# Shaping a minibinder for a DinB-like protein

The target is a DinB-like domain-containing protein from Bacillaceae.

Target sequence: MNVINLLLYEIEHTYSQDDWYSPLNLVLKDLTFEQALWKPQNKEINSIWEITSHLLYYKERLLLRLKGKNAEYTANNKETFKFEGNTQEEWDLTVEKMKQLNQEIYEHIQKLSMTDIENDTSKLPLWKHINGVIRHDAHHMGQIIVNRKLQDIWPVYEEEIRNS

Starting minibinder: GLEELEALLEELRAEIQELEDEAYDDFQAARASGSSSSSSSDADADADDAFQFPGALNNGPNAELLRALNAEANEVFDMIEELEQ

A model of the two together, with the target as the first chain:
């Protein structure tokens, strides 16, 4: 197993395949836009939609790097949680964007060589950016699950745990 | 021509790498010393994300320069791609 295959495995088992924890596609499944907008009263906690927008921002920047371009960070970290949307159609498009972005990221990583992901002169070679986004997704997925539990909408499917 | 654009892109990327490495080092040093600024009046809902490293690239002393260099590098990359098509 090489590092590229390990990163591909980790992306797969964070986004779509059940393993140690529920994957992101399940974590975002079967939400109404009202549930995605929901925040507990009198708490400084992000909604599911805010967290999802935050994840998309960094995944979009990773995709630029994978295409051989430079990541353009145009917002400070707290601004990355902001989004414009308040309809089911806009939420469904957000979820579809997450799906397409993960597929594109996966496909581009498959095309990389070891020289693409390593750089002995850099403190932030491409493999660190890839691994960082994988761990970032997993970290925030836990926050989304807690939000869903506060709304009494977790787990999504008992059957998916058994059929993974 | 193409050779000039490729040389410019390489130079831009070297500058970007130096600034990103510096931001990474500064971020790590600040967290190790425990001297992070807490004077912000911002009461955002998820304080854990206020100090993530990718955010340091947006908020550090070189953030504007990095944004400009990244945008220029991507313009040069696009010019190279057009010439190679």
């Amino acid at each position: 197993m090489n590092v590229i295959n390990l990163l591909l495995y980790e992306i797969e088992h964070t986004y779509s395949q059940d393993d140690w924890y529920s994957p992101l596609n399940l974590v975002l499944k079967d939400l109404t836009f009202e549930q995605a907008l929901w925040k507990p009263q009198n708490k400084e906690i992000n909604s599911i939609w805010e967290i999802t927008s935050h994840l998309l921002y960094y995944k979009e920047r990773l995709l630029l790097r994978l295409k051989g371009k430079n990541a353009e960070y145009t917002a400070n970290n707290k601004e990355t949680f902001k989004f414009e949307g308040n309809t089911q159609e806009e939420w469904d498009l957000t979820v579809e964007k997450m799906k397409q972005l993960n597929q594109e990221i996966y496909e581009h990583i498959q095309k990389l060589s070891m020289t693409d992901i390593e750089n002995d002169t850099s403190k932030l070679p491409l493999w660190k950016h890839i691994n960082g986004v994988i761990r970032h997704d997993a970290h925030h997925m836990g926050q989304i699950i807690v939000n869903r539990k506060l709304q009494d909408i977790w787990p999504v499917y008992e059957e998916e745990i058994r059929n993974s | 021509g193409l050779e000039e654009l490729e040389a410019l892109l390489e130079e831009l990327r070297a500058e970007i790498q130096e600034l990103e490495d510096e931001a990474y080092d500064d971020f790590q040093a600040a967290r190790a010393s425990g001297s992070s600024s807490s004077s912000s009046s911002d009461a955002d809902a998820d304080a854990d994300d206020a100090f993530q490293f990718p955010g340091a690239l947006n908020n550090g002393p070189n953030a504007e320069l990095l944004r400009a260099l990244n945008a220029e590098a991507n313009e040069v990359f696009d010019m190279i791609e057009e010439l190679e098509q």

Every structure and effect described here comes from a computer prediction of the interface, not from measurement.

## The target's G68–N70 loop

What happens with R13N, when the binder's R13, in helix 1, hydrogen-bonds to the backbone of target G68? Predicted affinity increases. N13 bonds to target N70 instead, and binder F51 gains contact with target Y58 and H136. A short, neutral amide may suit this loop better than a long cation beside target K69. This becomes the working design.

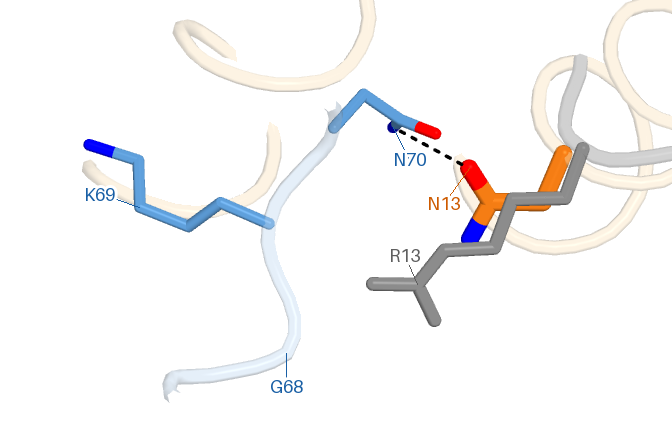
R13N beside target G68, K69 and N70, with the old side chain gray, the new one orange and target residues blue. Throughout, dashed lines are the polar contacts of just the one model drawn; a bond that most other predictions lack is treated as absent in the text.

In helix 4, binder D78 forms a salt bridge with target K69, and binder R67 grazes target Y73 and T74; the binder's loop residue A50 brushes target H136 and H139. How do A50G, R67M and D78Y fare together? They bring a large predicted loss and are dropped. Y78 lies against K69 and hydrogen-bonds to it, but the charge pair is gone, and binder N74 loses contacts with target K69 and E72. The missing charge is a plausible cause, though it is not tested alone.

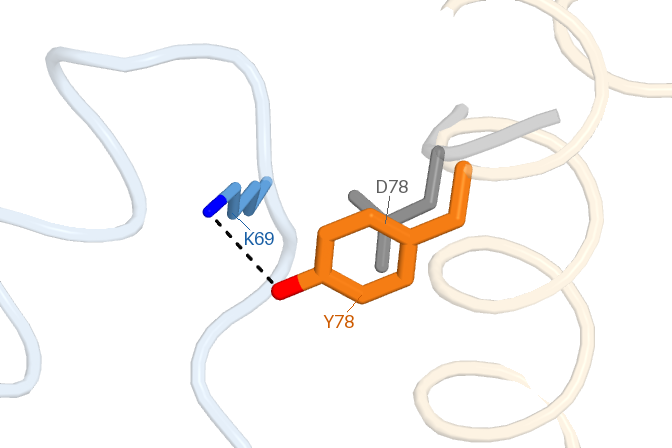
D78Y beside target K69.

What about N13V, D48E and F77R, given that N13 bonds to target N70, D48 in helix 2 skims target H139, H140 and Q143, and F77 in helix 4 rests on target G68 and K69? Predicted binding is reduced, so the working design stands. E48 bonds to target N46, and R77 to target G68 and N70, but V13 hardly reaches N70. The new hydrogen bonds may not repay the loss of the amide and the aromatic ring.

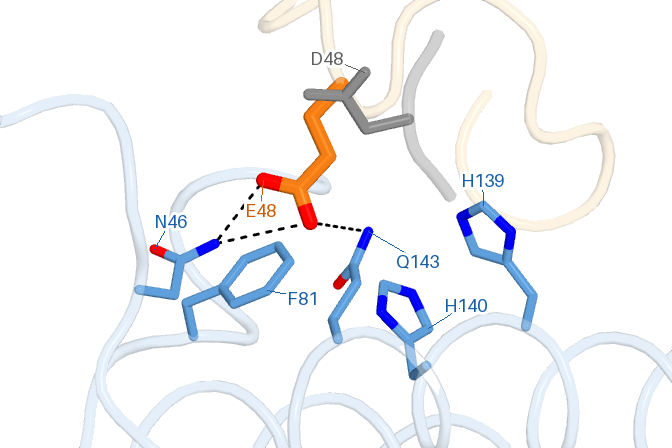
D48E among target N46, F81, H139, H140 and Q143.

## Helix 1 and the target's N119–L124 loop

Binder D21 lies against target S122 and K123, bonding to the latter's backbone. Binder N70 touches target N70 and bonds to the backbone of target A71, while binder E6 has no lasting partner. Where do E6R, D21N and N70A lead? To a predicted gain, and all three enter the working design. N21 bonds to the backbones of both target T121 and K123, A70 makes only faint contact, and R6 stays free. Asparagine can donate a hydrogen bond where aspartate only accepts, which may contribute, although the credit cannot be divided.

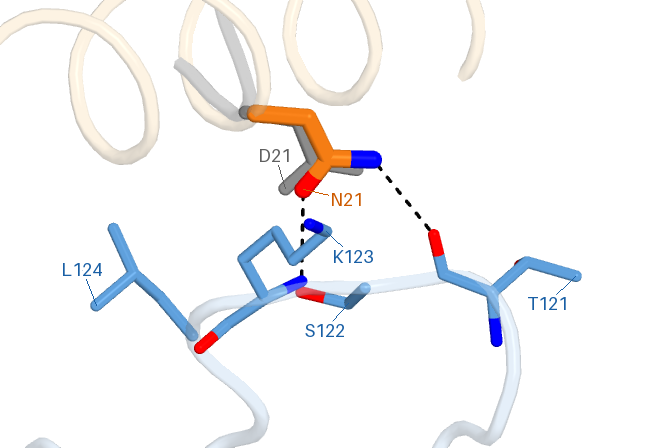
D21N beside target T121, S122, K123 and L124.

Along the same helix, binder Q17 hydrogen-bonds to target N119 and T121, binder E20 pairs with target R65, and binder N13 holds target N70. What follows from N13H, Q17L and E20S? Predicted affinity decreases sharply, and the design is set aside. No reliable bound arrangement emerges, so new contacts cannot be read. Leucine cannot supply glutamine's side-chain hydrogen bonds, which is one possible reason.

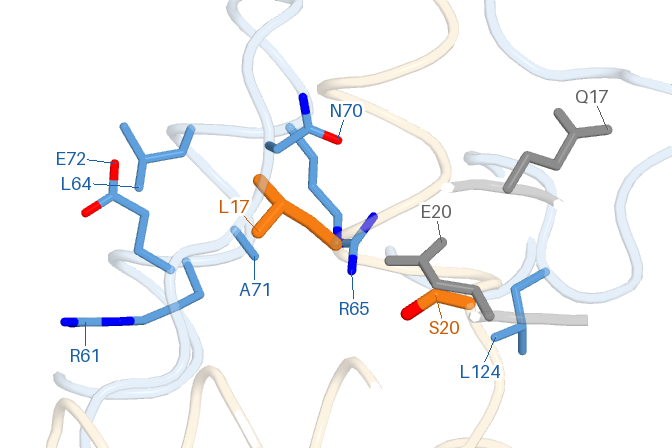
Q17L and E20S laid onto the earlier design's pose, near target R65, N70 and L124.

And N21H, D49K and D78T, where N21 bonds to the target backbone, D49 in helix 2 has no stable contact, and D78 pairs with target K69? Predicted binding is greatly reduced, and none is kept. The binder cannot be placed with confidence; disturbing polar anchors on two target loops at once may be too costly.

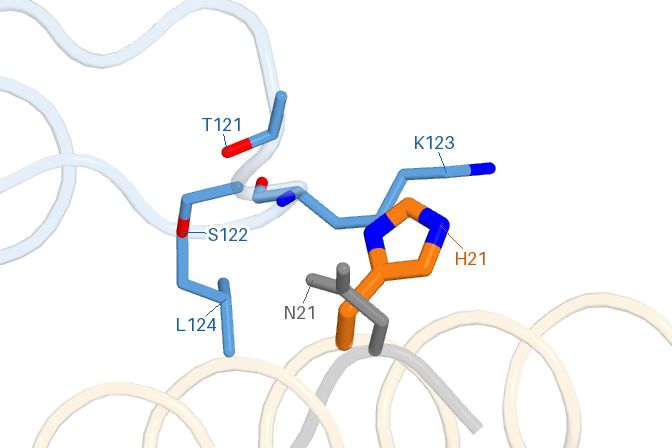
N21H overlaid on the earlier design's pose, with target T121 through L124.

## Helix 3 and its surroundings

Binder G55, in helix 3, makes no consistent contact with the target. What does G55T do? Predicted binding is essentially unchanged, and glycine stays. T55 does reach target N77, but an added contact evidently need not add predicted affinity.

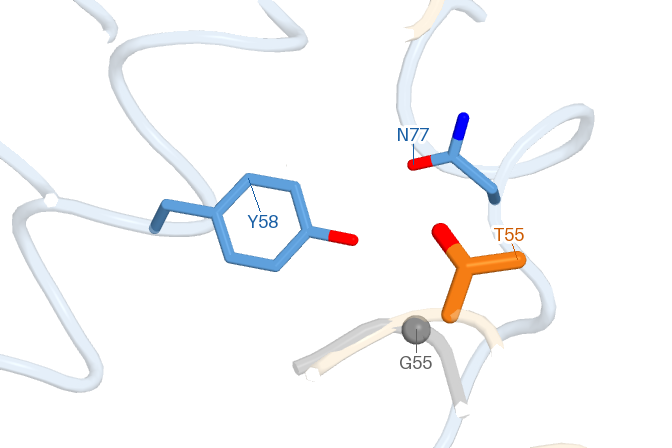
G55T with target Y58 and N77.

Binder L57 and N58 both lean on target Y73, while F27, in the binder's helix 1, has no regular partner. How does a design with F27W, L57I and N58Y compare? Predicted binding is improved, and the working design takes all three. I57 rests on target L124, and binder Y58 fits against target Y73 and H129 while hydrogen-bonding to target R65, which loses its salt bridge to binder E20. W27 remains unengaged. Tyrosine's broad ring and polar tip plausibly suit this mixed surface, though its share is not isolated.

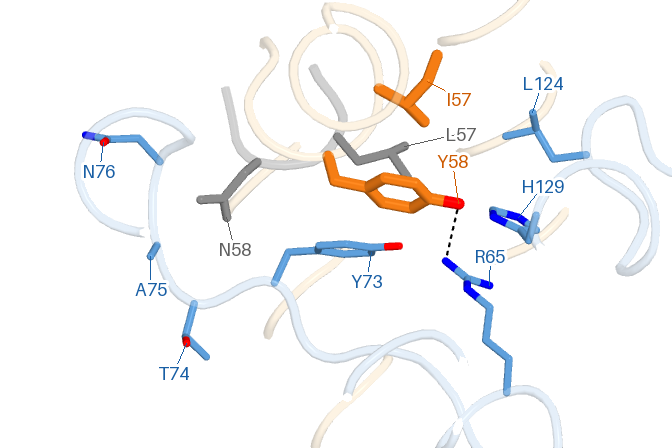
N58Y and L57I among target R65, Y73, L124 and H129.

What comes of A43K, P54F and I57L, when loop residue A43 is free, P54 sits against target Y58, and I57 against target L124? Predicted affinity decreases, and the working design is retained. The binder shifts: F54 meets target Y73, K43 and L57 find no steady partner, and binder Y58 leaves target H129. A bulky ring in place of proline, or altered branching at position 57, may unsettle helix 3.

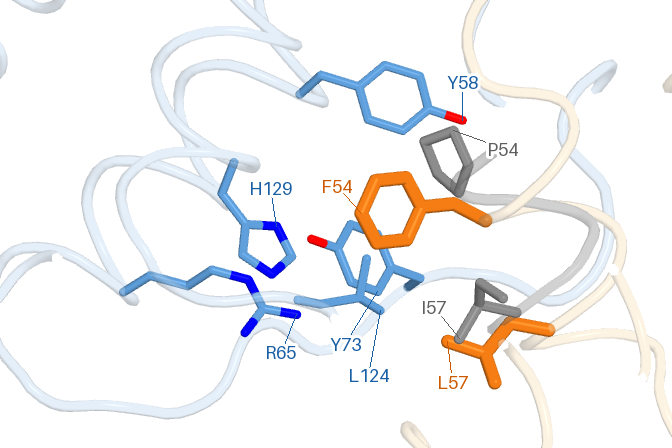
P54F and I57L with target Y58, Y73, L124 and H129.

Binder D48, in helix 2, now has no persistent target contact. What is the effect of removing its charge with D48Q? Predicted affinity stays about level, and aspartate remains. Q48 is equally unengaged, which probably explains the indifference.

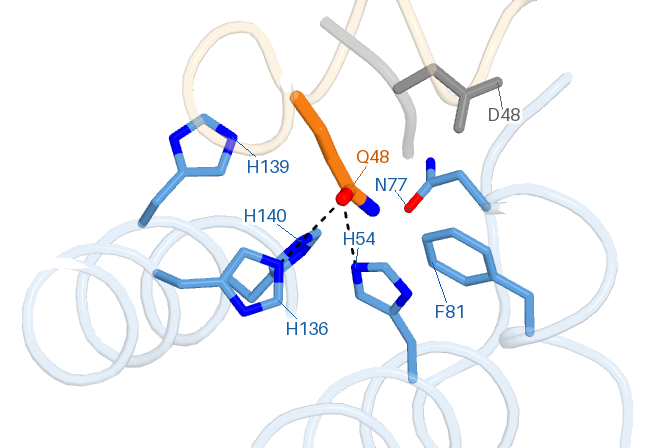
D48Q with target F81, H136, H139 and H140.

## Where helices 1 and 3 meet the target

Binder E20 now only brushes target R65 and L124. What if E20W puts a large ring there? The result is a predicted loss, so glutamate stays. W20 contacts target R65, Y73, L124 and H129, but the binder moves, its I57 leaves L124, and its Y58 loses R65 and H129. Tryptophan seems to compete for a surface that helix 3 already occupies.

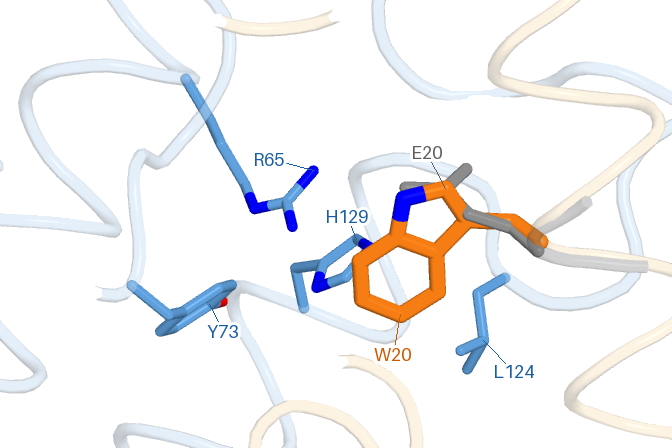
E20W among target R65, Y73, L124 and H129.

Binder Y24, in helix 1, covers target K123 and L124 and hydrogen-bonds to target K128; binder A45 and F51 currently lack firm contacts. How do Y24R, A45D and F51Y turn out? Predicted binding is reduced, and they are discarded. R24 keeps only K123, D45 and Y51 engage nothing, and helix 3 loses contacts with target L124 and H129. Arginine is probably a poor substitute for a ring beside two lysines, though the other replacements may contribute.

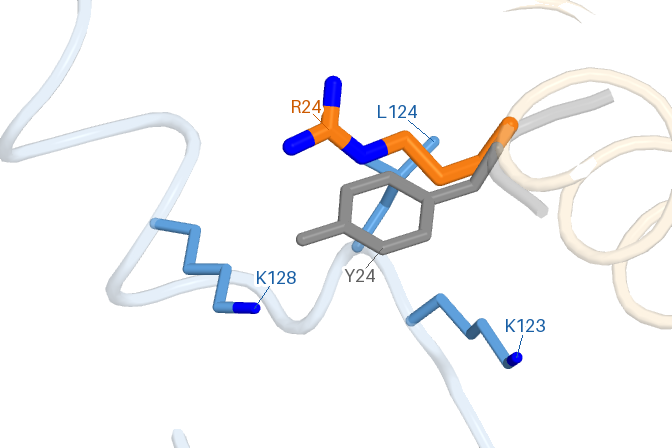
Y24R beside target K123, L124 and K128.

Binder N21 bonds to the backbones of target T121 and K123. What does N21A do by itself? Predicted affinity decreases steeply, and asparagine is kept. A21 still touches K123 but makes neither bond, and binder Q17 loses its bonds to target N119 and the T121 backbone. Binder Y58 also releases target R65. This lone replacement suggests that the amide steadies a wider network.

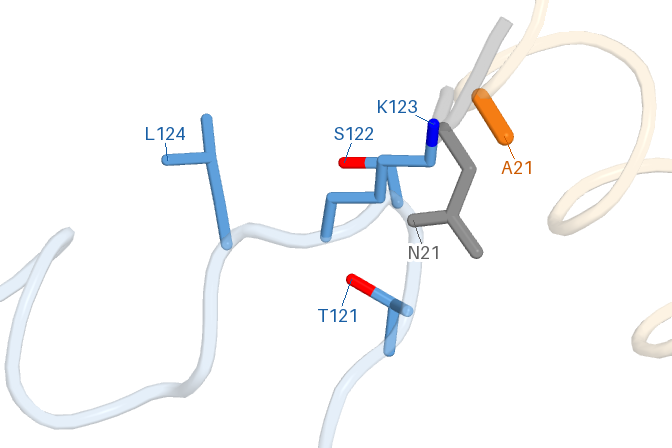
N21A with target T121, S122, K123 and L124.

What of N21D, I57L and Y58D, with N21 on that same backbone, I57 on target L124, and binder Y58 on target R65, Y73 and H129? There is a predicted loss, leaving the working design as it is. D21 keeps the bond to target K123 but not T121, L57 moves to Y73, and D58 touches target N76 instead of the tyrosine's partners. Both the missing donor and the missing ring could matter.

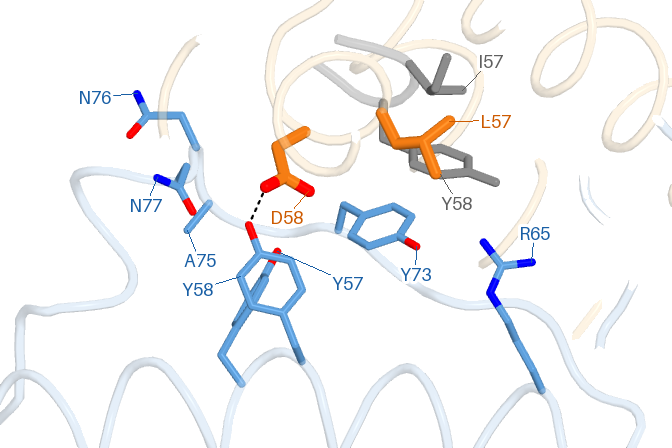
Y58D and I57L near target R65, Y73 and N76.

## Helix 1 and the binder's long loop

In the binder's long loop, D42 forms a salt bridge with target K78. Binder A73 skims target N70, and binder N21 holds the backbone of target T121 and K123. What happens with N21W, D42I and A73N? Predicted binding is severely reduced, and the design is left behind. No dependable placement is available to explain this, but tryptophan may be too large for the site the amide fills, and isoleucine cannot pair with lysine.

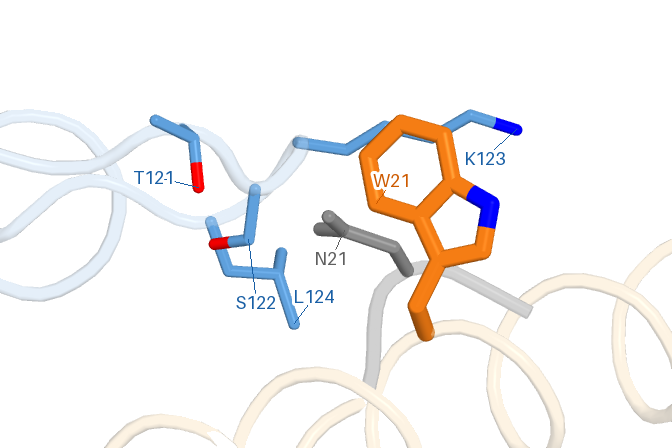
N21W beside target T121 through L124.

Binder N13 bonds to target N70, and the binder's loop residue D44 grazes target E44 and N46. Binder R67 now bonds to the backbone of target Y73 and rests on target T74. Where do N13D, D44L and R67W take us? To a large predicted loss, with nothing carried forward. The binding geometry is uncertain, so blaming the changed hydrogen bonding at positions 13 and 67 is conjecture.

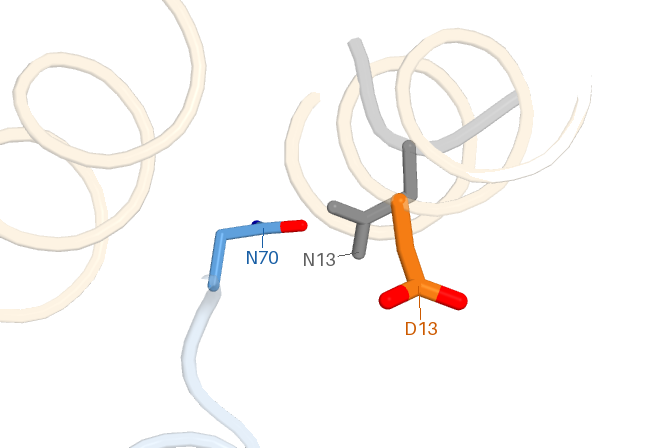
N13D laid onto the earlier design's pose, beside target N70.

## Around target L124

Binder Q17 bonds to target N119 and T121, binder E20 lightly touches target R65 and L124, and binder F53, in helix 3, lies on L124. How do Q17S, E20F and F53W fare? Predicted affinity decreases markedly, and the working design holds. S17 loses steady contact and F20 merely grazes R65. W53 reaches target L124 and H129, while binder Y58 loses R65 and H129. Serine is probably too short to replace glutamine, and the larger rings may displace the tyrosine.

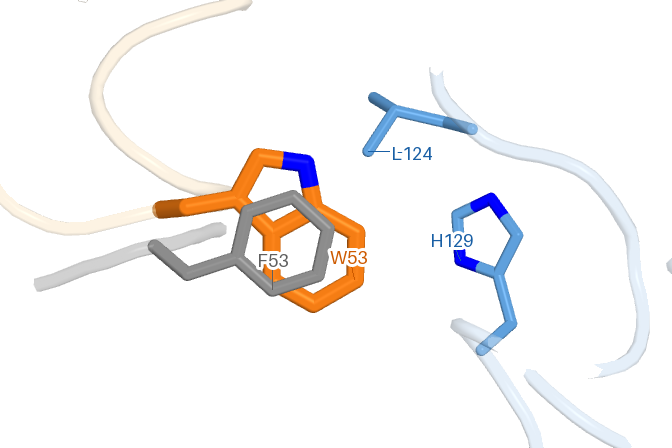
F53W with target L124 and H129.

## The whole interface

The best design carries E6R, R13N, D21N, F27W, L57I, N58Y and N70A. Its interface is confidently modelled, with a large predicted gain over the start.

Final sequence: GLEELRALLEELNAEIQELENEAYDDWQAARASGSSSSSSSDADADADDAFQFPGAIYNGPNAELLRALAAEANEVFDMIEELEQ

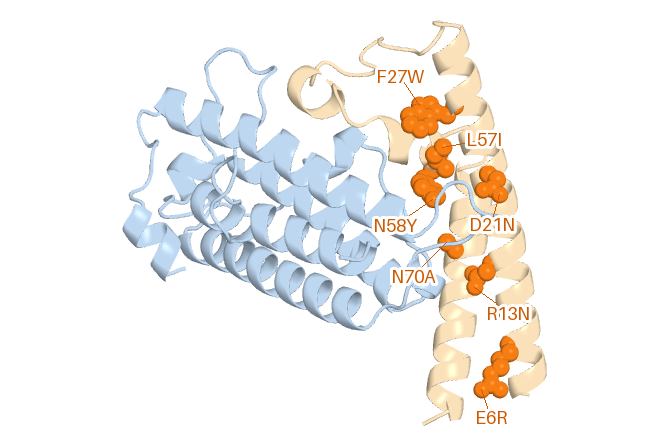
The final complex, with the target pale blue, the binder pale orange and side chains that differ from the start as orange spheres.

So what does this target want? The predictions favor neutral amides along binder helix 1: N13 for target N70, Q17 for target N119 and T121, and N21 for the backbone of target T121 and K123. Single replacements support the choices at 13 and 21; most other preferences are inferred from combinations.

On helix 3, they favor binder P54 against target Y58, hydrophobic F53 and I57 against target L124, and a tyrosine at binder position 58 spanning target R65, Y73 and H129. Binder Y24 adds a ring beside target K123 and L124. Helix 4 holds the target's G68–T74 loop through hydrogen bonds from R67 and N74, the ring of F77 and acidic D78, while another binder acid, D42, meets target K78.

The predictions disfavor stripping the amide from binder position 21 or crowding helix 3 with tryptophan at position 20. Designs that regain the salt bridge between binder E20 and target R65 while giving up other contacts also lose predicted affinity. What they favor is keeping the backbone hydrogen bonds and the tyrosine's fit intact.